Client: The target is a bacterial thioesterase: MSETFFSLEIQPRFNETDGLGHINNTVLPVWFEAAREPVFEIFNPSLDLSQWNLIVAGFTIAYTSPTNYGKPVSVKTWISRVGNSSFEVAQQSWQEGKMTAEAKTTLVHYDYGIDKSQPISAEVKSQLAKLTGE

The starting minibinder is: QEEEEDEDEMFKWKREAFKEMIAILKKNGLENNAELRRAAILALLSPDRGRAEALFREFKRLVRRVKKARKKQ

Predicted structure:
Amino acid sequence: MSETFFSLEIQPRFNETDGLGHINNTVLPVWFEAAREPVFEIFNPSLDLSQWNLIVAGFTIAYTSPTNYGKPVSVKTWISRVGNSSFEVAQQSWQEGKMTAEAKTTLVHYDYGIDKSQPISAEVKSQLAKLTGE
Amino acid sequence: QEEEEDEDEMFKWKREAFKEMIAILKKNGLENNAELRRAAILALLSPDRGRAEALFREFKRLVRRVKKARKKQ
Repeated sequence: MSETFFSLEIQPRFNETDGLGHINNTVLPVWFEAAREPVFEIFNPSLDLSQWNLIVAGFTIAYTSPTNYGKPVSVKTWISRVGNSSFEVAQQSWQEGKMTAEAKTTLVHYDYGIDKSQPISAEVKSQLAKLTGE
Repeated sequence: QEEEEDEDEMFKWKREAFKEMIAILKKNGLENNAELRRAAILALLSPDRGRAEALFREFKRLVRRVKKARKKQ
């Protein structure tokens, strides 16, 4: 409970490789997507779709070195910005002590019933603020 | 400007997909099916339009599969 980031270990699969033995760049966004799930649980612990309250507003990724098949990859996930109704999830993929990609995802606390953003509660803001990535 | 318009179209798609998936689940009495909820959430939270559309199609296929399994009872 004193963790400042979430971590997900991934074992790359052979069918995820390109012709050079590197993991295809289209795979990493999928890994990052899976790694964001604990953040969604902060807003909706039961993941109840009828009460769903998040929408993705943006995603960027930079590939900083090749990700190789045959070695595990660690995905680090934390919160890099908290606004009134939006927040930014930061992620990095690491292999053998070297960063292979980094990404930012902008999420909005959203009321689908009235199609508007809504403020993030003080309780949720407090939880997000603990995820500093240290 | 082009990136901003693409984000608006994705945002619009997500809102419509949410409403459609909820309607499908309600129509079939499947709102509490955990597998279908997770499938729907994946489609809503993918930032890539093509992947989100593929996940939405998979959600619909899964609904059909669950409905078929229920009729075999």

Consultant: Every structure and effect on binding described here is computed, not measured in a laboratory.

Client: Consider binder substitutions L42→A and L55→I. L42 has no steady contact, and L55 grazes target E33. Do they raise, lower or preserve binding?

Consultant: They lower predicted binding, and the mutant has no reliable pose. Such sparse contacts don't explain why. The starting design remains the parent.

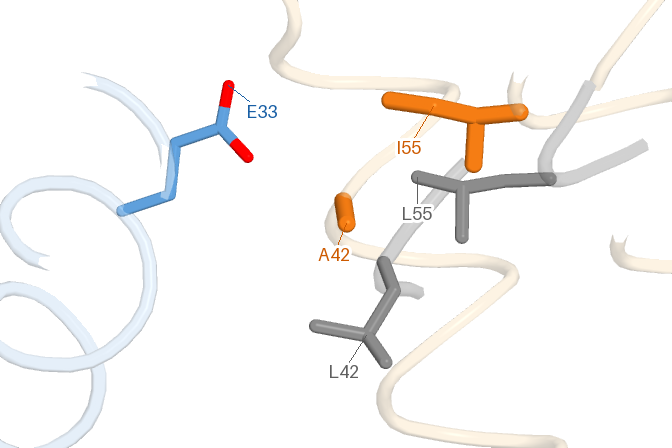
L42→A and L55→I near target E33, with old side chains gray, new ones orange and target residues blue. Dashes in these pictures mark polar contacts in a single prediction; the discussion ignores those that don't recur across predictions.

Client: Would R37→F with L45→Y be considered affinity-maturing? R37 brushes the target's 46–49 loop, while L45 rests against target F40, W52 and V56.

Consultant: No, predicted affinity erodes, and the placement becomes uncertain. Tyrosine may be too bulky or polar for that greasy patch, though either substitution could be responsible.

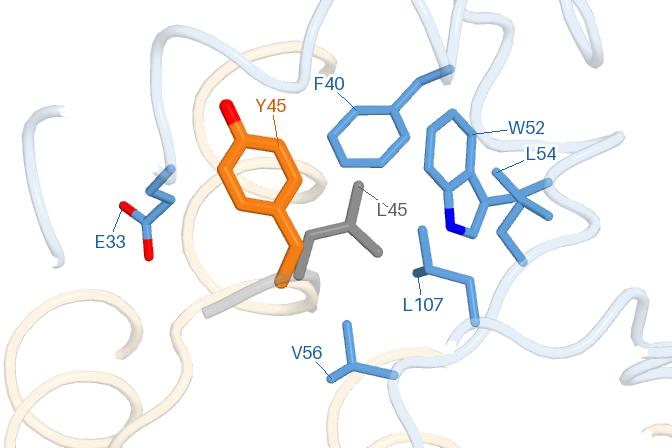
L45→Y, overlaid on the parent's pose, with target F40, W52 and V56.

Client: True or false: I41→F with R51→K would cost binding. I41 touches target L47 and W52; R51 touches target V30 and forms a salt bridge with E33.

Consultant: True, the prediction loses binding and gives no dependable pose. Lysine keeps the charge, so its shorter reach or crowding by phenylalanine may be the trouble.

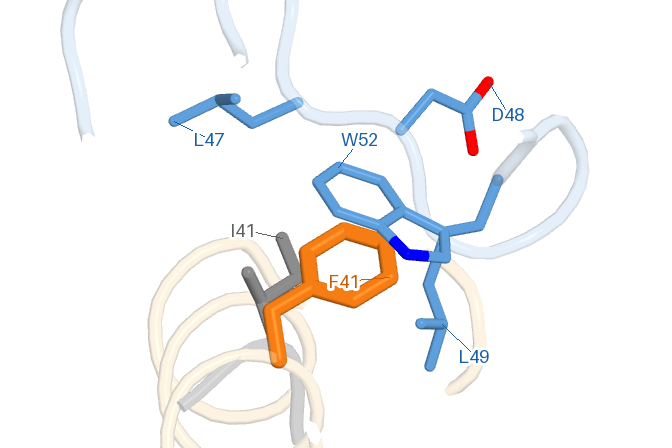
I41→F, overlaid on the parent's pose, with target L47 and W52.

Client: What's your best estimate for I22→S with P47→W? I22 meets target L49, and P47, in the binder's loop, meets target F59.

Consultant: Binding is preserved, by this estimate, and the parent stays. Tryptophan spreads across target V56 to F59, perhaps offsetting serine's fainter contact with L49 and binder L45's loss of V56.

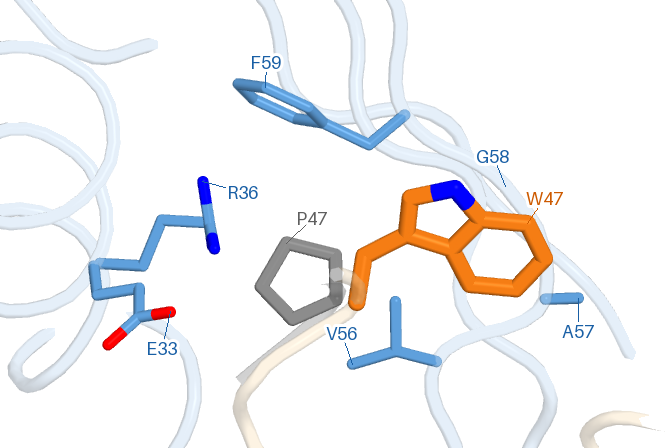
P47→W beside target V56 to F59.

Client: How's binding affected by L45→P with S46→I? L45 occupies the greasy patch, and S46 hydrogen-bonds to target E33.

Consultant: Very negatively, in the prediction, with no trustworthy pose. Proline probably disrupts the end of the second helix, and isoleucine lacks serine's hydrogen-bonding hydroxyl.

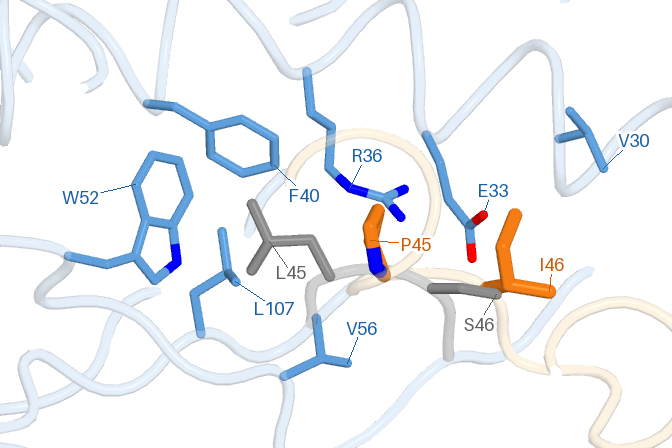
L45→P and S46→I with target E33, F40 and W52.

Client: Consider R38→Y, S46→R, P47→H and R51→N. On the target, R38 pairs with E37, S46 and R51 bond to E33, and P47 touches F59. Does binding rise, fall or hold?

Consultant: It is predicted to fall sharply, leaving the pose unresolved. Replacing three polar partners of the target's glutamates at once is a plausible cause.

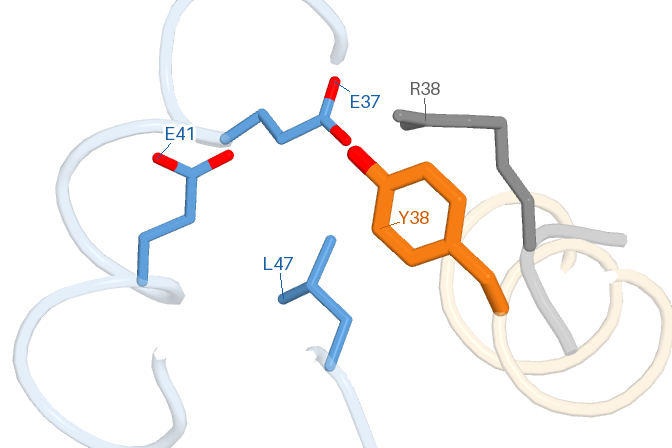
R38→Y, overlaid on the parent's pose, near target E37, E41 and L47.

Client: Would F18→H with L55→H mature affinity? F18, in the first helix, lies against target L49, W52 and Y112; L55 skims target E33.

Consultant: Yes, predicted affinity matures, and this mutant becomes the parent. H18 gives up W52 but keeps the other two and hydrogen-bonds to the L49 backbone, while H55 still only skims E33. The new bond may help, though contacts shift elsewhere too, and binder K19 loses its salt bridge to target D115.

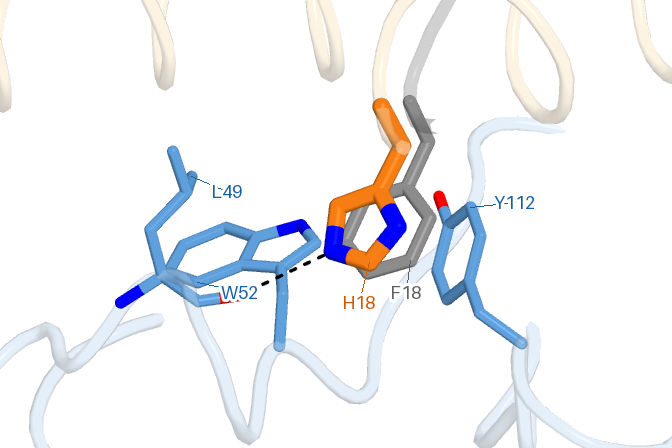
F18→H among target L49, W52 and Y112.

Client: True or false: E7→P with L25→K would cost binding. E7 has no lasting contact, and L25 just reaches target L49.

Consultant: False; predicted binding is retained, and the parent is unchanged. Both replacements stay equally peripheral, which probably explains the tolerance.

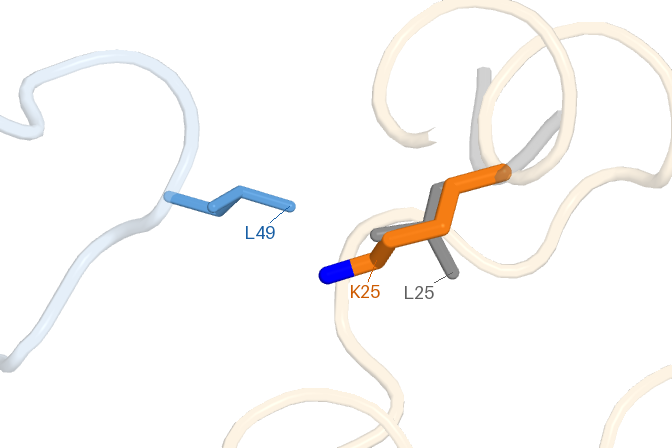
L25→K near target L49.

Client: Could you estimate the effect of M10→L with L45→M? M10 makes no steady contact; L45 now touches target F40, W52, L54, I55 and V56.

Consultant: Binding strengthens greatly, by this estimate, giving a new parent. M45 touches the same residues and L10 still has no partner, so contacts alone don't explain it. Flexible methionine may fit the patch better, or leucine may steady the first helix.

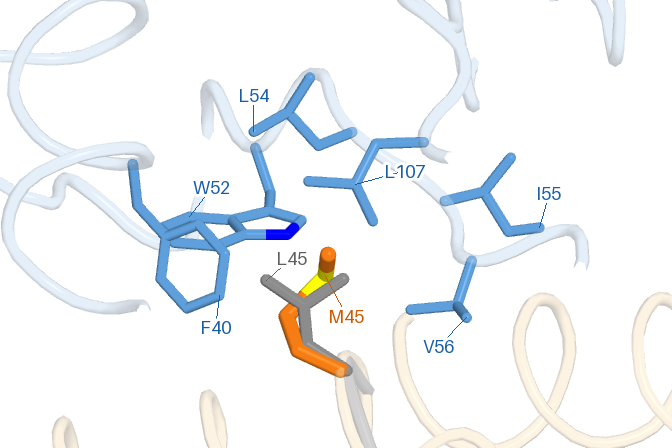
L45→M with target F40, W52, L54, I55 and V56.

Client: How's binding affected by E7→A with F11→M? E7 now grazes target A57, and F11 covers target I55, V56 and A57.

Consultant: It isn't, really, in the model, so the parent stands. A7 has no steady contact, and M11 keeps target I55 while turning toward Y110 and Y112, apparently an even hydrophobic trade.

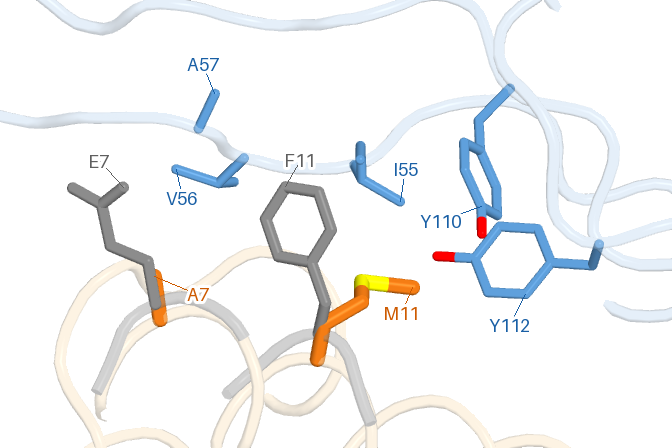
F11→M and E7→A near target I55, A57, Y110 and Y112.

Client: Consider L42→Y and M45→F. L42 brushes target E33, and M45 fills the greasy patch. Do they raise, lower or preserve binding?

Consultant: They lower predicted binding substantially. Y42 hydrogen-bonds to target E37 and F45 trades target I55 for L107, but binder I22, R37 and R51 each lose a contact. The rigid rings may push the binder out of its fit.

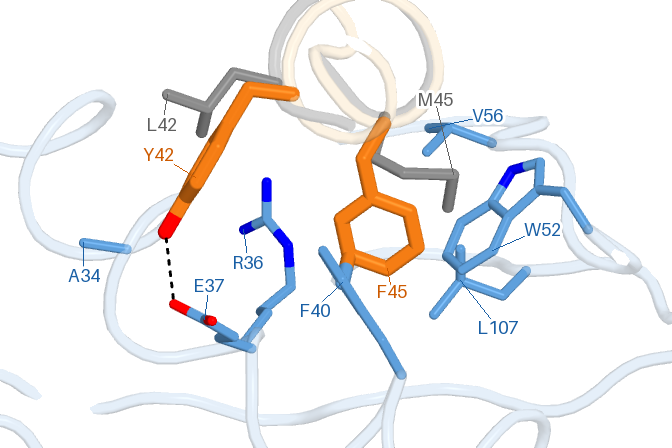
M45→F and L42→Y with target E37, F40, W52 and L107.

Client: Would A40→S with R51→L count as affinity-maturing? A40 sits against target L49, and R51 forms its salt bridge with target E33.

Consultant: No, modelled affinity erodes. S40 keeps L49, but L51 touches only target V30, and binder P47 also leaves E33. The missing charge pair is the likelier cause.

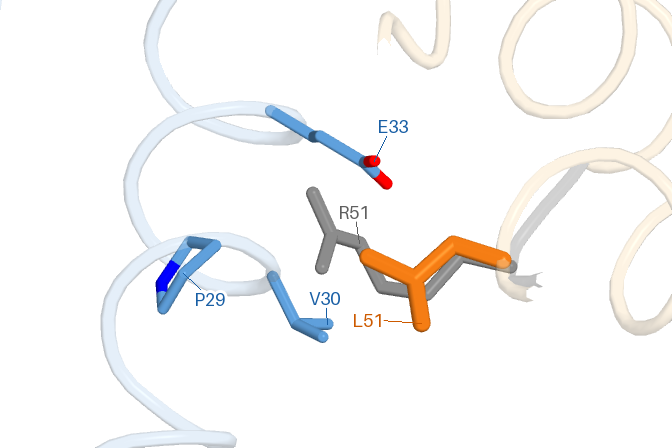
R51→L near target P29, V30 and E33.

Client: True or false: I22→R, L25→I, R37→L and R51→H would cost binding. On the target, I22 touches L49 and S50, L25 grazes L49, R37 touches L47, and R51 pairs with E33.

Consultant: True, and the predicted loss is large. Positions 22 and 25 keep their partners, but L37 only brushes target L49, and H51 only V30. Losing both arginines' contacts may explain it.

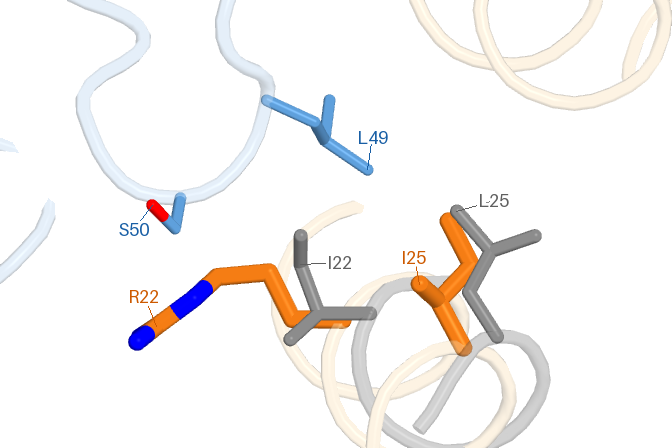
I22→R and L25→I beside target L49 and S50.

Client: What's your estimate for A40→Y with P47→M? A40 touches target L49, and P47 touches target E33 and F59.

Consultant: Binding weakens markedly, by this estimate. Y40 adds target W52, and M47 trades E33 for V56 and G58, but binder H18 loses its hydrogen bond, and I22 and I41 each lose a contact. Tyrosine may wedge the binder away from the L49 loop.

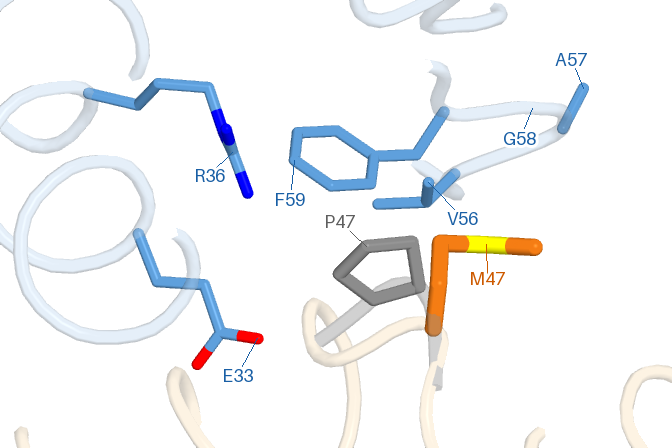
P47→M near target E33, V56, G58 and F59.

Client: How's binding affected by I22→L, L44→K, M45→Y and P47→V? On the target, I22 meets L49 and S50, L44 meets W52, M45 the greasy patch, and P47 E33 and F59.

Consultant: Very negatively, the prediction says, and no convincing pose emerges. A charge at 44 and another ring at 45 probably suit this hydrophobic surface poorly.

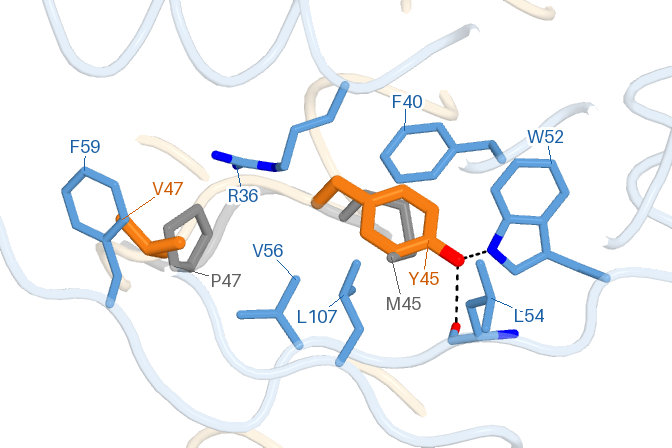
M45→Y and P47→V with target F40, W52, V56 and F59.

Client: Consider R15→M and I22→L. R15 lies against target Y110 and forms a salt bridge with D115; I22 touches target L49 and S50. Does binding rise, fall or hold?

Consultant: It is predicted to hold, and the parent stays. M15 moves to target Y112, L22 keeps both partners, and binder F11 loses target A57. The D115 salt bridge appears dispensable.

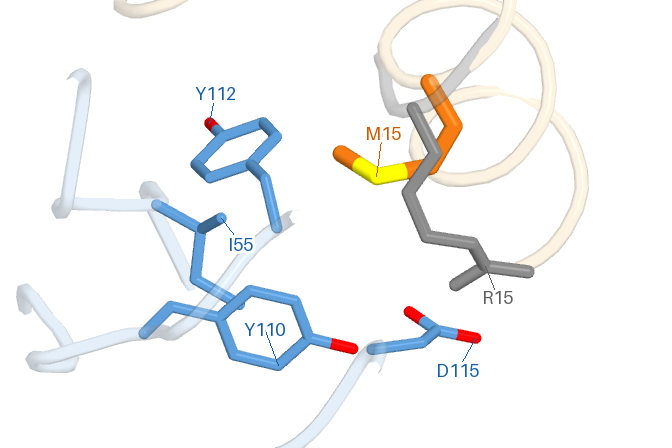
R15→M near target Y110, Y112 and D115.

Client: Would F11→M, R15→K, I41→V and H55→Y mature affinity? On the target, F11 covers I55 to A57, R15 meets Y110 and D115, I41 touches F40, L47 and W52, and H55 now hydrogen-bonds to E33.

Consultant: Yes, predicted affinity improves, and this becomes the parent. M11 keeps only I55, K15 keeps the salt bridge, V41 releases L47, and Y55 both bonds to and leans on E33. Binder R37 gains a hydrogen bond to the target's S46 backbone. Smaller valine may let that loop settle closer, but no substitution can be credited alone.

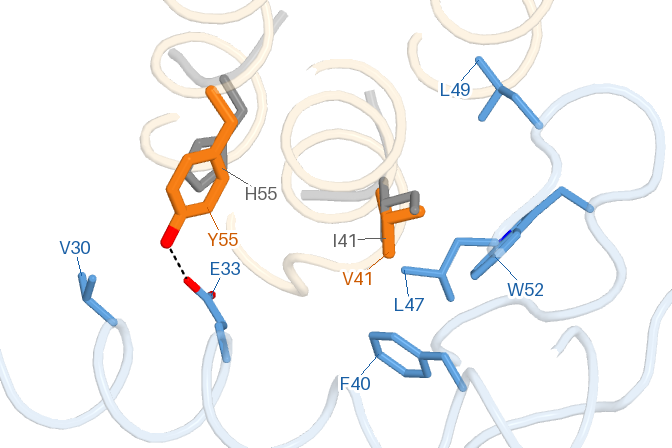
I41→V and H55→Y with target E33, F40, L47 and W52.

Client: True or false: K14→A with P47→T would cost binding. K14 grazes target V56, and P47 touches target E33 and F59.

Consultant: False; computed binding is retained, with no change of parent. A14 touches target I55, and T47 keeps F59 while forming a backbone hydrogen bond to E33. Binder L42 and R51 each lose a contact, perhaps cancelling the gains.

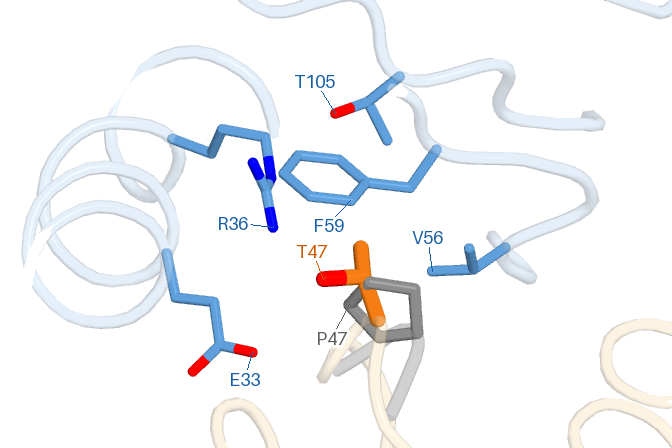
P47→T near target E33 and F59.

Client: What's your best estimate for A34→R with P47→T? A34 has no steady contact, and P47 meets target E33 and F59.

Consultant: Binding is preserved, by this estimate, so the parent stands. T47 behaves as before, while R34 touches target L47 and pairs with E41. That salt bridge may be too exposed to water to add much.

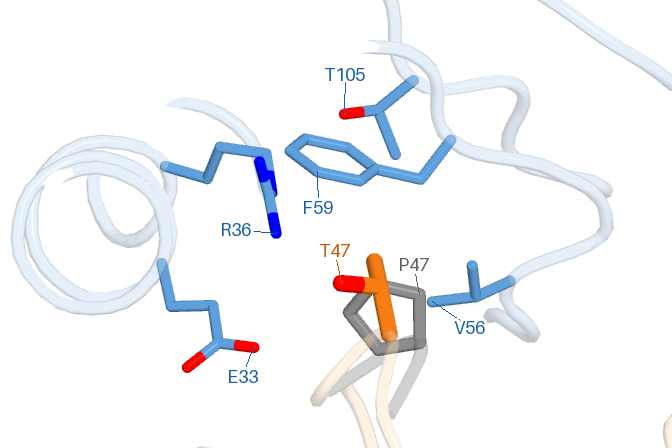
P47→T with target E33, R36 and F59.

Client: Which design is best overall?

Consultant: The one carrying M10→L, F11→M, R15→K, F18→H, I41→V, L45→M and L55→Y. It has a confidently modelled interface and is predicted to bind far better than the start.

Its sequence is: QEEEEDEDELMKWKKEAHKEMIAILKKNGLENNAELRRAAVLALMSPDRGRAEAYFREFKRLVRRVKKARKKQ

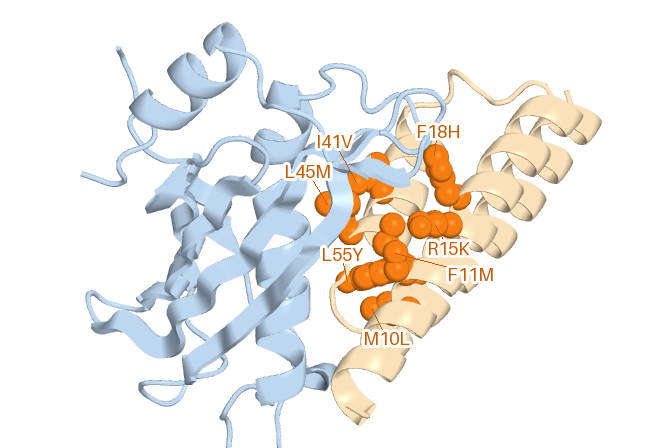
The final complex, with the target pale blue, the binder pale orange and side chains that differ from the start as orange spheres.

Client: What does this target want from a binder?

Consultant: The predictions favor nonpolar residues at binder positions 41, 44 and 45 against the target's F40 and W52 patch, with valine, leucine and methionine in the best design. Around target E33 they favor polar partners: S46, R51 and Y55. Along the target's 46–49 loop, they favor H18 and R37 bonding to the backbone, with a small alanine at 40. Binder positions 7, 11, 15, 22, 25 and 47 tolerate some variety.

They disfavor rings or proline at 45, bulk at 40 or 41, charge at 44, and replacing S46 or R51. Every mutant carried several substitutions, so these preferences are inferences.